Editing a nanobody against a DUF6948 domain-containing protein

The starting design is a 116-residue nanobody (VHH) that lies across strands and adjoining loops of its target, a DUF6948 domain-containing protein from Alphaproteobacteria. All structures and binding outcomes here come from computation rather than experiment.

Starting design: QVQLQESGGGLVQAGGSLRLSCVASGRIGSNYINVWFRQAPGKERKFVAAIDRDETEYAESVKGRFTISRDNAKNTVHLQMNSLKPEDTAVYYCHSKRNGSDDQYWGKGTQVTVSS

Target: MSNLDKLTIGEARQLASLFSGALPAQPASGSIQPGARVIVRSRDAGVQYGVLEGYEGSTVHLRDARQMWSWTAAQGGTLIDCARHGVSAGKFSDKADAVTVIGACAIIAVHADAVDSLESRKWK

Structure prediction before any mutation:
């Protein structure tokens, strides 16, 4: 085991580097996980709906994403209500394979009840 | 910056009609989606109708009875409510959102009461 002690120390520092931020950005425990359907609110880029790939700071990476150009919650009136209950009106863009939102101020998990309406809107 | 004011509510018997109006202090032209919501006592505020340019949407419960329209010259949104039922009793709110942004505005509401 003589080389394992040296390798273990060097590999321990490499492993600590992997856990300290070398890994892809991961949400904290109990937060929204990659693969979840989300609505992302931003001040300058408006509102996006998509599948969360990850985020770091205020930069959010989405796949299969669409801009919610206009939106109306099925119940309530807020964007959180769109995530909870879906939408009853609004124009959504076609899906892009990937969207990176810069300057996001909220990531909102989409409830299962909301998915059908958020997926079915069209640009018209 | 945009202020919305509803009018036209009141008491009406079942089967009757009312026309609600929502006047905006600022321009609410084609770059806005305009919406009516209603809230019955003890219930959540629910979607009634929306207009976005020439496109309209209605809650299933009001289709065929209610008509939303917009008069851009008068900066006004209307909700024509026909064949009213007691279930339509609620405070009706006017709502406007600017397309492509998060800006939104609410009116203070107007009471509609439908008696049997």
């Amino acid at each position: 085991m003589s080389n394992l002690d040296k390798l273990t120390i060097g590999e321990a520092r490499q492993l600590a580097s992997l856990f300290s931020g070398a890994l892809p950005a991961q949400p904290a425990s109990g937060s929204i996980q990659p693969g979840a359907r989300v609505i992302v609110r931003s001040r300058d880029a408006g509102v996006q709906y998509g599948v969360l790939e990850g985020y770091e700071g205020s930069t959010v990476h989405l796949r299969d994403a669409r801009q919610m150009w206009s939106w109306t919650a099925a119940q309530g009136g807020t964007l959180i209500d769109c995530a909870r209950h879906g939408v009853s009106a609004g124009k959504f863009s076609d899906k892009a394979d990937a969207v990176t939102v810069i300057g996001a101020c909220a990531i909102i998990a989409v409830h299962a009840d909301a998915v059908d309406s958020l997926e079915s809107r069209k640009w018209k | 910056q945009v202020q919305l004011q509803e009018s036209g509510g009141g008491l009406v018997q079942a089967g009757g009609s009312l026309r609600l109006s929502c006047v905006a202090s600022g321009r609410i032209g084609s770059n806005y989606i305009n919406v009516w919501f209603r809230q019955a006592p003890g219930k959540e505020r629910k979607f009634v109708a929306a207009i976005d340019r020439d496109e309209t949407e209605y809650a299933e419960s009001v289709k065929g009875r209610f008509t939303i329209s917009r008069d851009n010259a008068k900066n006004t949104v209307h909700l024509q409510m026909n064949s009213l039922k007691p279930e339509d009793t609620a405070v009706y709110y006017c709502h406007s959102k600017r397309n492509g942004s998060d800006d939104q505005y609410w009116g203070k509401g107007t009471q509609v009461t439908v008696s049997s």

Numbering is sequential along each chain, not by an antibody scheme. The binder's CDR3 follows the target strand from Trp69 to Trp71 using Lys97, Asn99 and Gly100, and its Asp102 pairs with target Arg41. In CDR1, Ile33 and Val35 rest on target Ser70 and Thr72. In CDR2, Asp52 hydrogen-bonds to target Ser70, Glu55 and Glu57 pair with target Lys91 and Arg121, and Arg53 lies near that same lysine.

The binder's framework also takes part. Its Phe37, Phe47 and Trp106 cover a patch around the target's Ala74 to Gly77 loop, and its Arg45 and Phe47 form backbone hydrogen bonds with that loop. Each step below edits the baseline, meaning the best design so far.

Does D102G, in CDR3, gain or lose affinity for the target? It is predicted to lose affinity. Binder Asp102 lies against target Arg41 and forms a salt bridge with it, whereas the glycine variant cannot be placed reliably. Glycine removes the charge and loosens the backbone, and either could account for the loss. Aspartate stays.

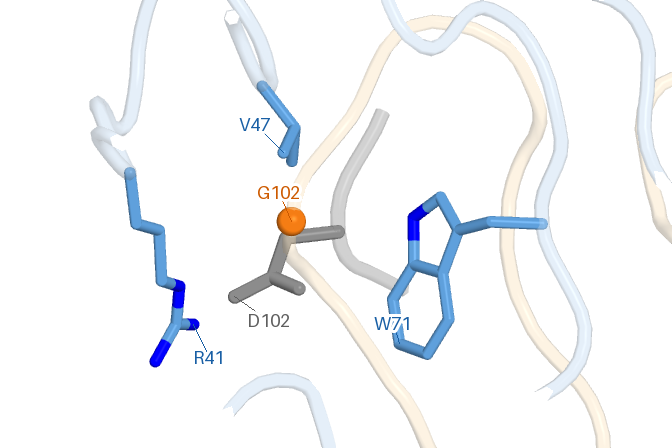
D102G is shown with the old side chain in gray, the new residue in orange, and target Arg41, Val47 and Trp71 in blue. Here and below, any dashes link polar atoms that lie close in one sampled model; some don't hold up in repeat predictions, and the text doesn't count them.

Up, down or flat: how does V35Y, in CDR1, affect binding? Down, by prediction. Binder Val35 sits against target Thr72, and with tyrosine no dependable binding arrangement emerges. A large ring probably does not fit a space suited to a small branched side chain, so valine is retained.

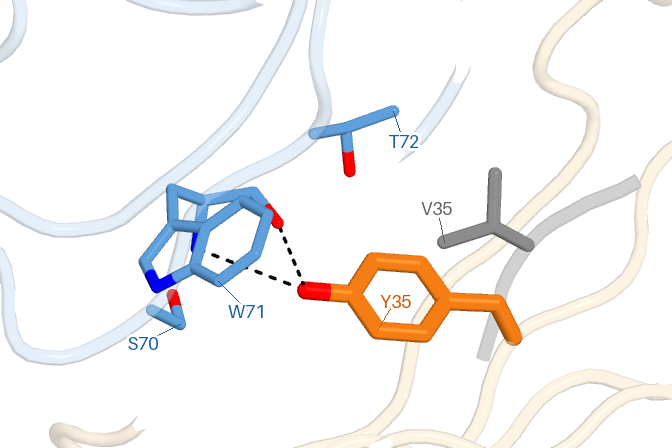
V35Y is shown with target Ser70, Trp71 and Thr72.

Does S101D, in CDR3, reduce the binder's affinity? No, predicted affinity seems steady. Binder Ser101 only grazes target Trp71, so there may be little to lose. The variant's placement is uncertain, however, which leaves the aspartate's contacts unknown. The edit is not adopted.

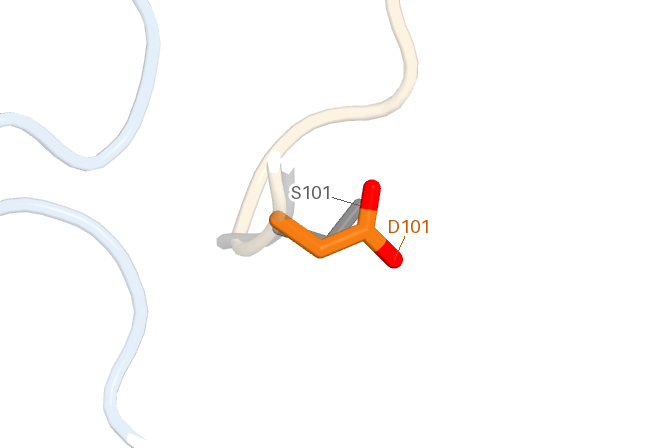
S101D is shown with no target residue near enough to draw.

What is the net effect of D52L+K97Q, in CDR2 and CDR3? A net loss in predicted binding. Binder Asp52 hydrogen-bonds to target Ser70, while binder Lys97 lies along target Trp71 and hydrogen-bonds to its backbone. The variant has no trustworthy pose. Leucine cannot make a side-chain hydrogen bond and glutamine has less reach than lysine, but this step cannot divide the blame. Both edits are dropped.

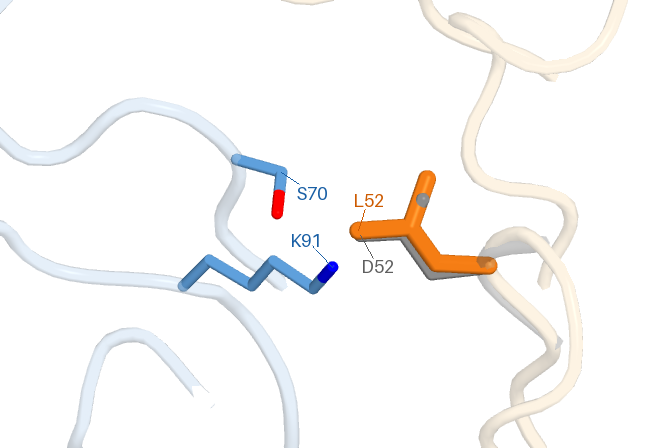
D52L is shown with target Ser70 and Lys91, with the variant laid onto the earlier design's pose.

Can N99F, in CDR3, out-bind the baseline? No, it is predicted to fall short. Binder Asn99 nestles against target Trp69 and Ser70. A phenyl ring could in principle stack on tryptophan, yet the variant finds no convincing position. The site may need something smaller or more polar, and asparagine remains.

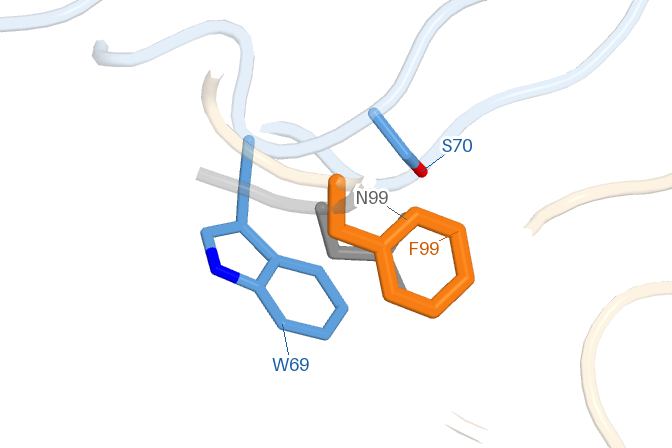
N99F is shown with target Trp69 and Ser70.

Is affinity gained or lost with E55D, in CDR2? The prediction is a gain. Binder Glu55 forms a salt bridge with target Lys91 and leans on target Lys124. Aspartate, one methylene shorter, keeps the bridge and gives up the Lys124 contact, while binder Asp52 now also presses against target Lys91. The shorter acid may let the loop settle more closely around the lysine. E55D enters the baseline.

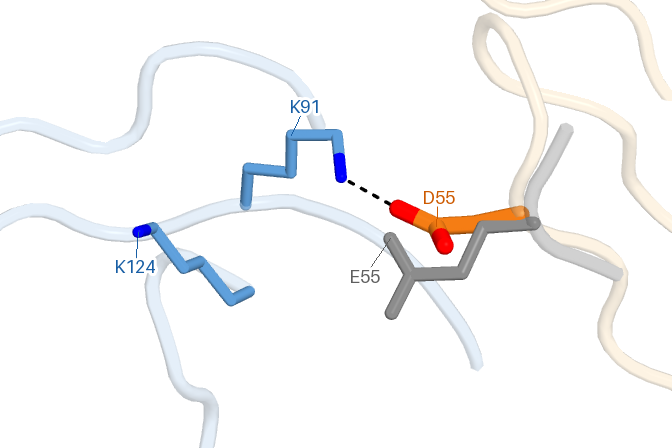
E55D is shown with target Lys91 and Lys124.

Does binding go up, go down or stay flat with I33V, in CDR1? Predicted binding goes sharply down. In this baseline, binder Ile33 spans target Ser70 and Ala89, and the valine variant cannot be positioned with confidence. Valine has similar chemistry with one carbon fewer, which suggests that reach matters here. Isoleucine stays.

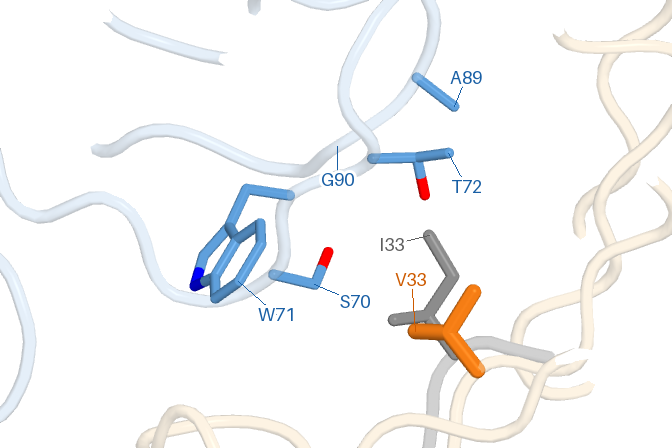
I33V is shown with target Ser70, Trp71, Thr72, Ala89 and Gly90.

Does K97Y, in CDR3, reduce affinity? Yes, computed affinity seems to decrease. Binder Lys97 offers target Trp71 both a flexible hydrocarbon stem to lie against and an amine that bonds to its backbone. The tyrosine variant yields no reliable complex, perhaps because a rigid ring cannot do both jobs. Lysine is kept.

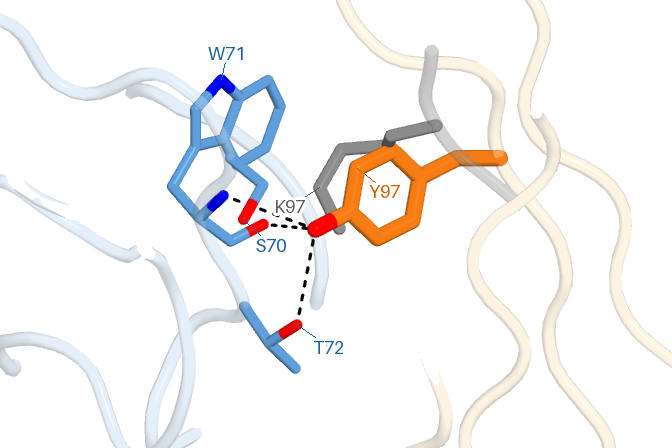
K97Y is shown with target Ser70, Trp71 and Thr72.

What is the net effect when the baseline receives S101N, in CDR3? No net effect on binding is predicted. The light touch of binder Ser101 on target Trp71 gives way to an asparagine with no lasting contact. As with aspartate, the result suggests that this side chain is peripheral. The baseline is unchanged.

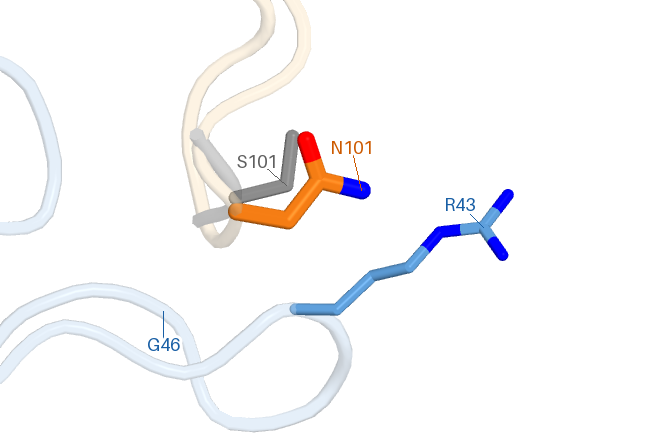
S101N is shown with target Arg43 and Gly46.

Can the CDR3 variant N99Q out-bind the baseline? No, its predicted binding falls far short. Binder Asn99 rests on target Trp69, and the glutamine variant has no well-defined pose. Glutamine preserves the amide and adds a methylene, so polarity alone appears insufficient. Together with N99F, this points to a site with little room for a larger residue. Asparagine stays.

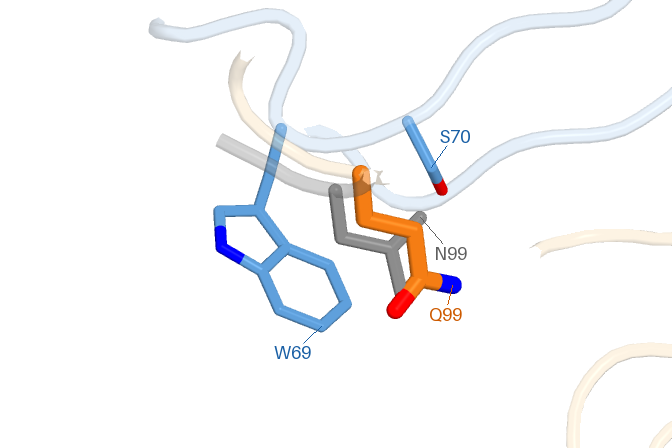
N99Q is shown with target Trp69 and Ser70.

Does R53Y, in CDR2, gain or lose affinity? It gains a great deal of predicted affinity. Binder Arg53, which began near the like charge of target Lys91, holds no steady contact in the baseline. Tyrosine lies against that lysine and hydrogen-bonds to target Trp69. The gain plausibly comes from these new contacts, perhaps helped by removing a positive charge. R53Y is carried forward with E55D.

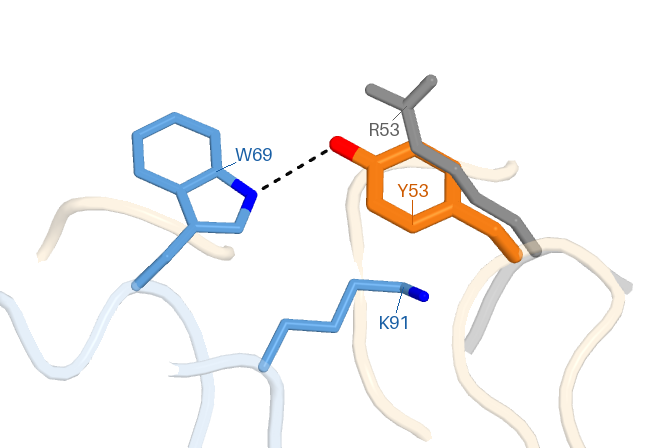
R53Y is shown with target Trp69 and Lys91.

Up, down or flat: what does G100S, in CDR3, do to binding? Down, as modelled. Serine keeps the backbone hydrogen bond that binder Gly100 makes with target Trp69 and adds packing there, but binder Tyr53 loses its hydrogen bond to the same tryptophan. The added side chain may disturb a more valuable neighbouring contact. Glycine is retained.

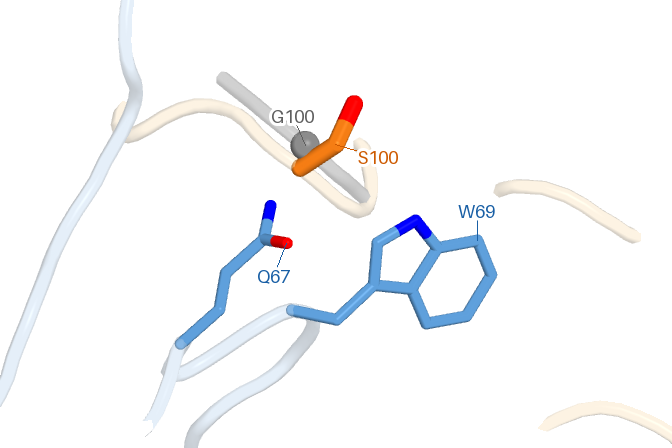
G100S is shown with target Gln67 and Trp69.

Does S30D+G100S, in CDR1 and CDR3, reduce affinity? Yes, predicted affinity seems to decrease. Binder position 30 makes no lasting contact as serine or aspartate. Binder Ser100 again keeps its backbone bond and presses on target Trp69, while binder Tyr53 trades its hydrogen bond to that residue for packing. Since G100S alone also loses, it is the likelier cause, and S30D offers no rescue. Neither edit is kept.

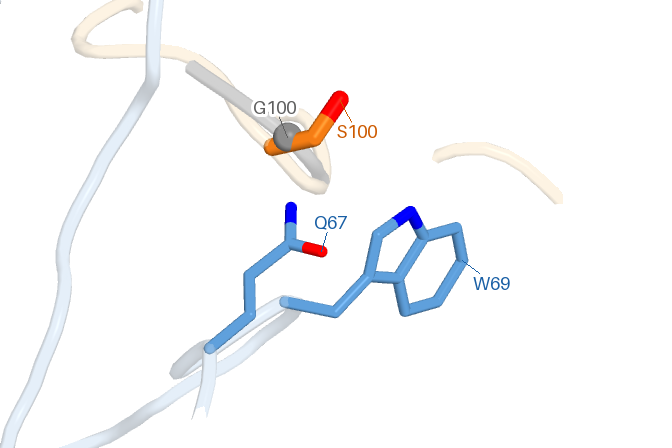
The G100S edit of this pair is shown with target Gln67 and Trp69.

What is the net effect of S101T+Q104G, both in CDR3? A net gain in predicted binding. Binder Thr101 skims target Trp71 much as serine does. Binder Gln104 brushes target Trp71 and Gly77, and glycine gives up even that. The contacts do not explain the gain. A change in loop shape is possible, but neither edit can be credited alone. Both join the baseline.

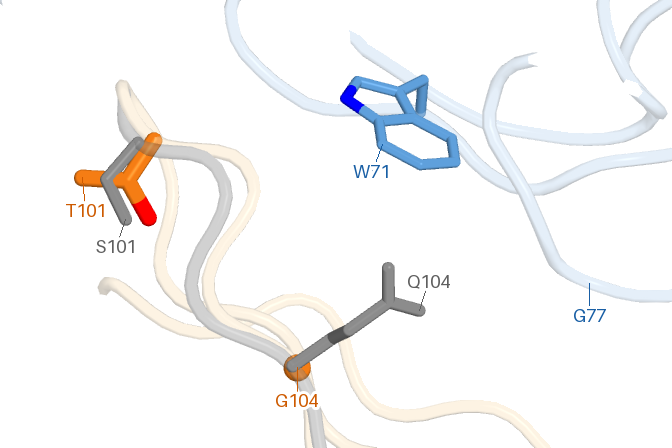
S101T+Q104G is shown with target Trp71 and Gly77.

Can T101A, in CDR3, out-bind this baseline? No, the prediction is a tie. In place of threonine's faint touch, binder Ala101 makes a backbone hydrogen bond to target Trp71, and binder Asp103 gains a salt bridge with target Arg41. Meanwhile, binder Tyr53 loses its bond to target Trp69 and binder Asn99 comes off target Ser70. These changes may cancel. Threonine stays, though it appears dispensable.

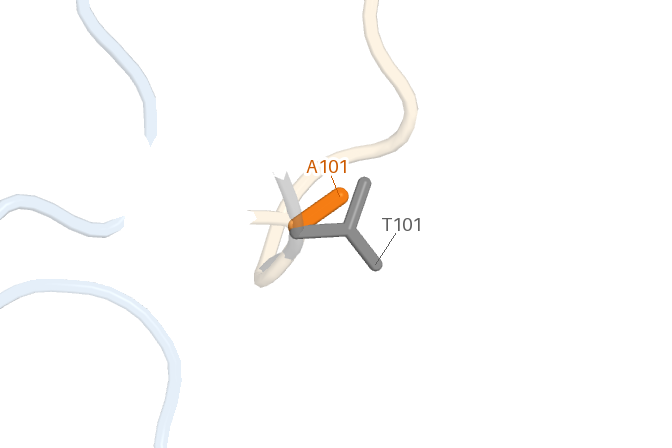
T101A is shown with no target residue near enough to draw.

Is affinity gained or lost with A50L+E57H, both in CDR2? A large loss is predicted. Binder Ala50 just reaches target Ala89, while binder Glu57 lies on that alanine and forms a salt bridge with target Arg121. The variant cannot be placed reliably. Leucine may crowd the site, and a mostly neutral histidine would not replace the salt bridge, but the two effects are not separated. Both edits are discarded.

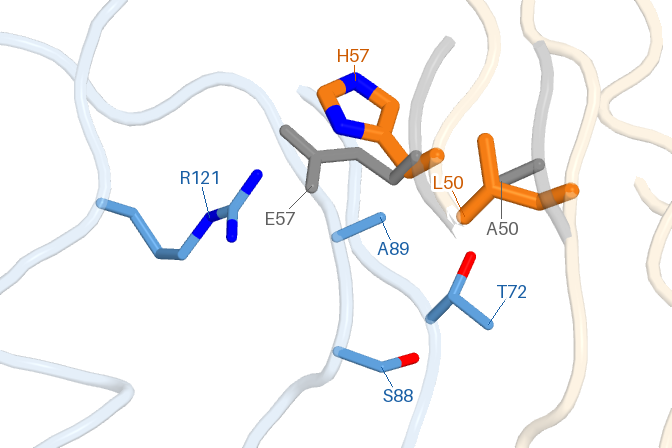
A50L+E57H is shown with target Thr72, Ser88, Ala89 and Arg121.

Up, down or flat: how does I33V affect binding on the present baseline? Far down, by prediction. Binder Ile33 fits against target Ser70 and Ala89, whereas valine only grazes target Ser70 and Thr72. Binder Phe37 picks up contact with target Thr72, but binder Tyr53 loses its hydrogen bond to target Trp69. A large loss in two backgrounds supports the idea that isoleucine's extra carbon helps seat the binder, and it stays.

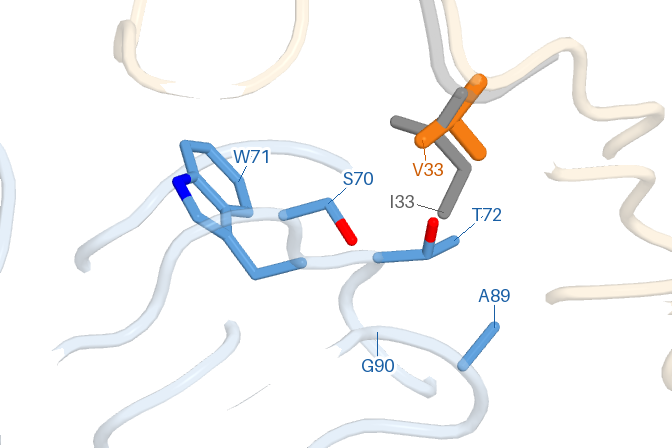
I33V is shown among target Ser70, Trp71, Thr72, Ala89 and Gly90.

Does I33Q+Y53H, in CDR1 and CDR2, reduce affinity? Yes, predicted affinity seems to decrease greatly. Binder Gln33 hydrogen-bonds to target Thr72 instead of resting on target Ser70 and Ala89. Binder His53 keeps neither of tyrosine's contacts with target Trp69 and Lys91. Elsewhere, binder Phe37 meets target Thr72 and binder Asn99 leaves target Ser70. The new contacts apparently fail to repay those lost, though each edit's share is unknown. The baseline stands.

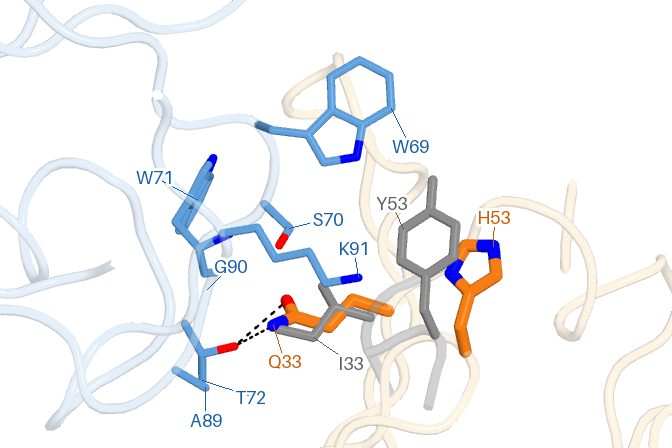
I33Q+Y53H is shown with target Trp69, Ser70, Trp71, Thr72, Ala89, Gly90 and Lys91.

The best design overall carries R53Y+E55D+S101T+Q104G. It is predicted to bind far better than the starting design, and its interface is modelled with confidence.

Final design: QVQLQESGGGLVQAGGSLRLSCVASGRIGSNYINVWFRQAPGKERKFVAAIDYDDTEYAESVKGRFTISRDNAKNTVHLQMNSLKPEDTAVYYCHSKRNGTDDGYWGKGTQVTVSS

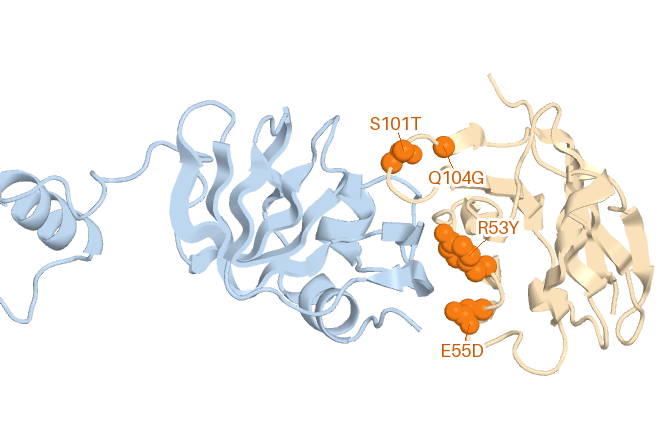
The whole final complex is shown with the target in pale blue, the binder in pale orange, and side chains that differ from the start as orange spheres.

The predictions favor a binder that fits closely along target Trp69 to Thr72 and surrounds target Lys91. In CDR2, that means Tyr53 to link target Trp69 and Lys91, the short acid Asp55 to pair with the lysine, and Asp52 to bond with target Ser70. Acids at binder positions 57 and 102 meet target Arg121 and Arg41, although the evidence for positions 52 and 57 comes only from paired edits. The framework's Phe37, Arg45, Phe47 and Trp106 hold the target's Ala74 to Gly77 loop in the model, but no step tests them.

Along the strand, the predictions favor exact size in the binder: isoleucine at 33, compact valine at 35, a long, flexible lysine at 97, a short amide at 99 and glycine at 100. Binder position 101 tolerates several small residues, and glycine at 104 is favored as part of a pair of edits. The changes to avoid are shortening Ile33, adding bulk at 35, 99 or 100, putting a ring at 97, and removing the acids that face the target's positive charges. A new contact is worth having only if it outweighs what it displaces.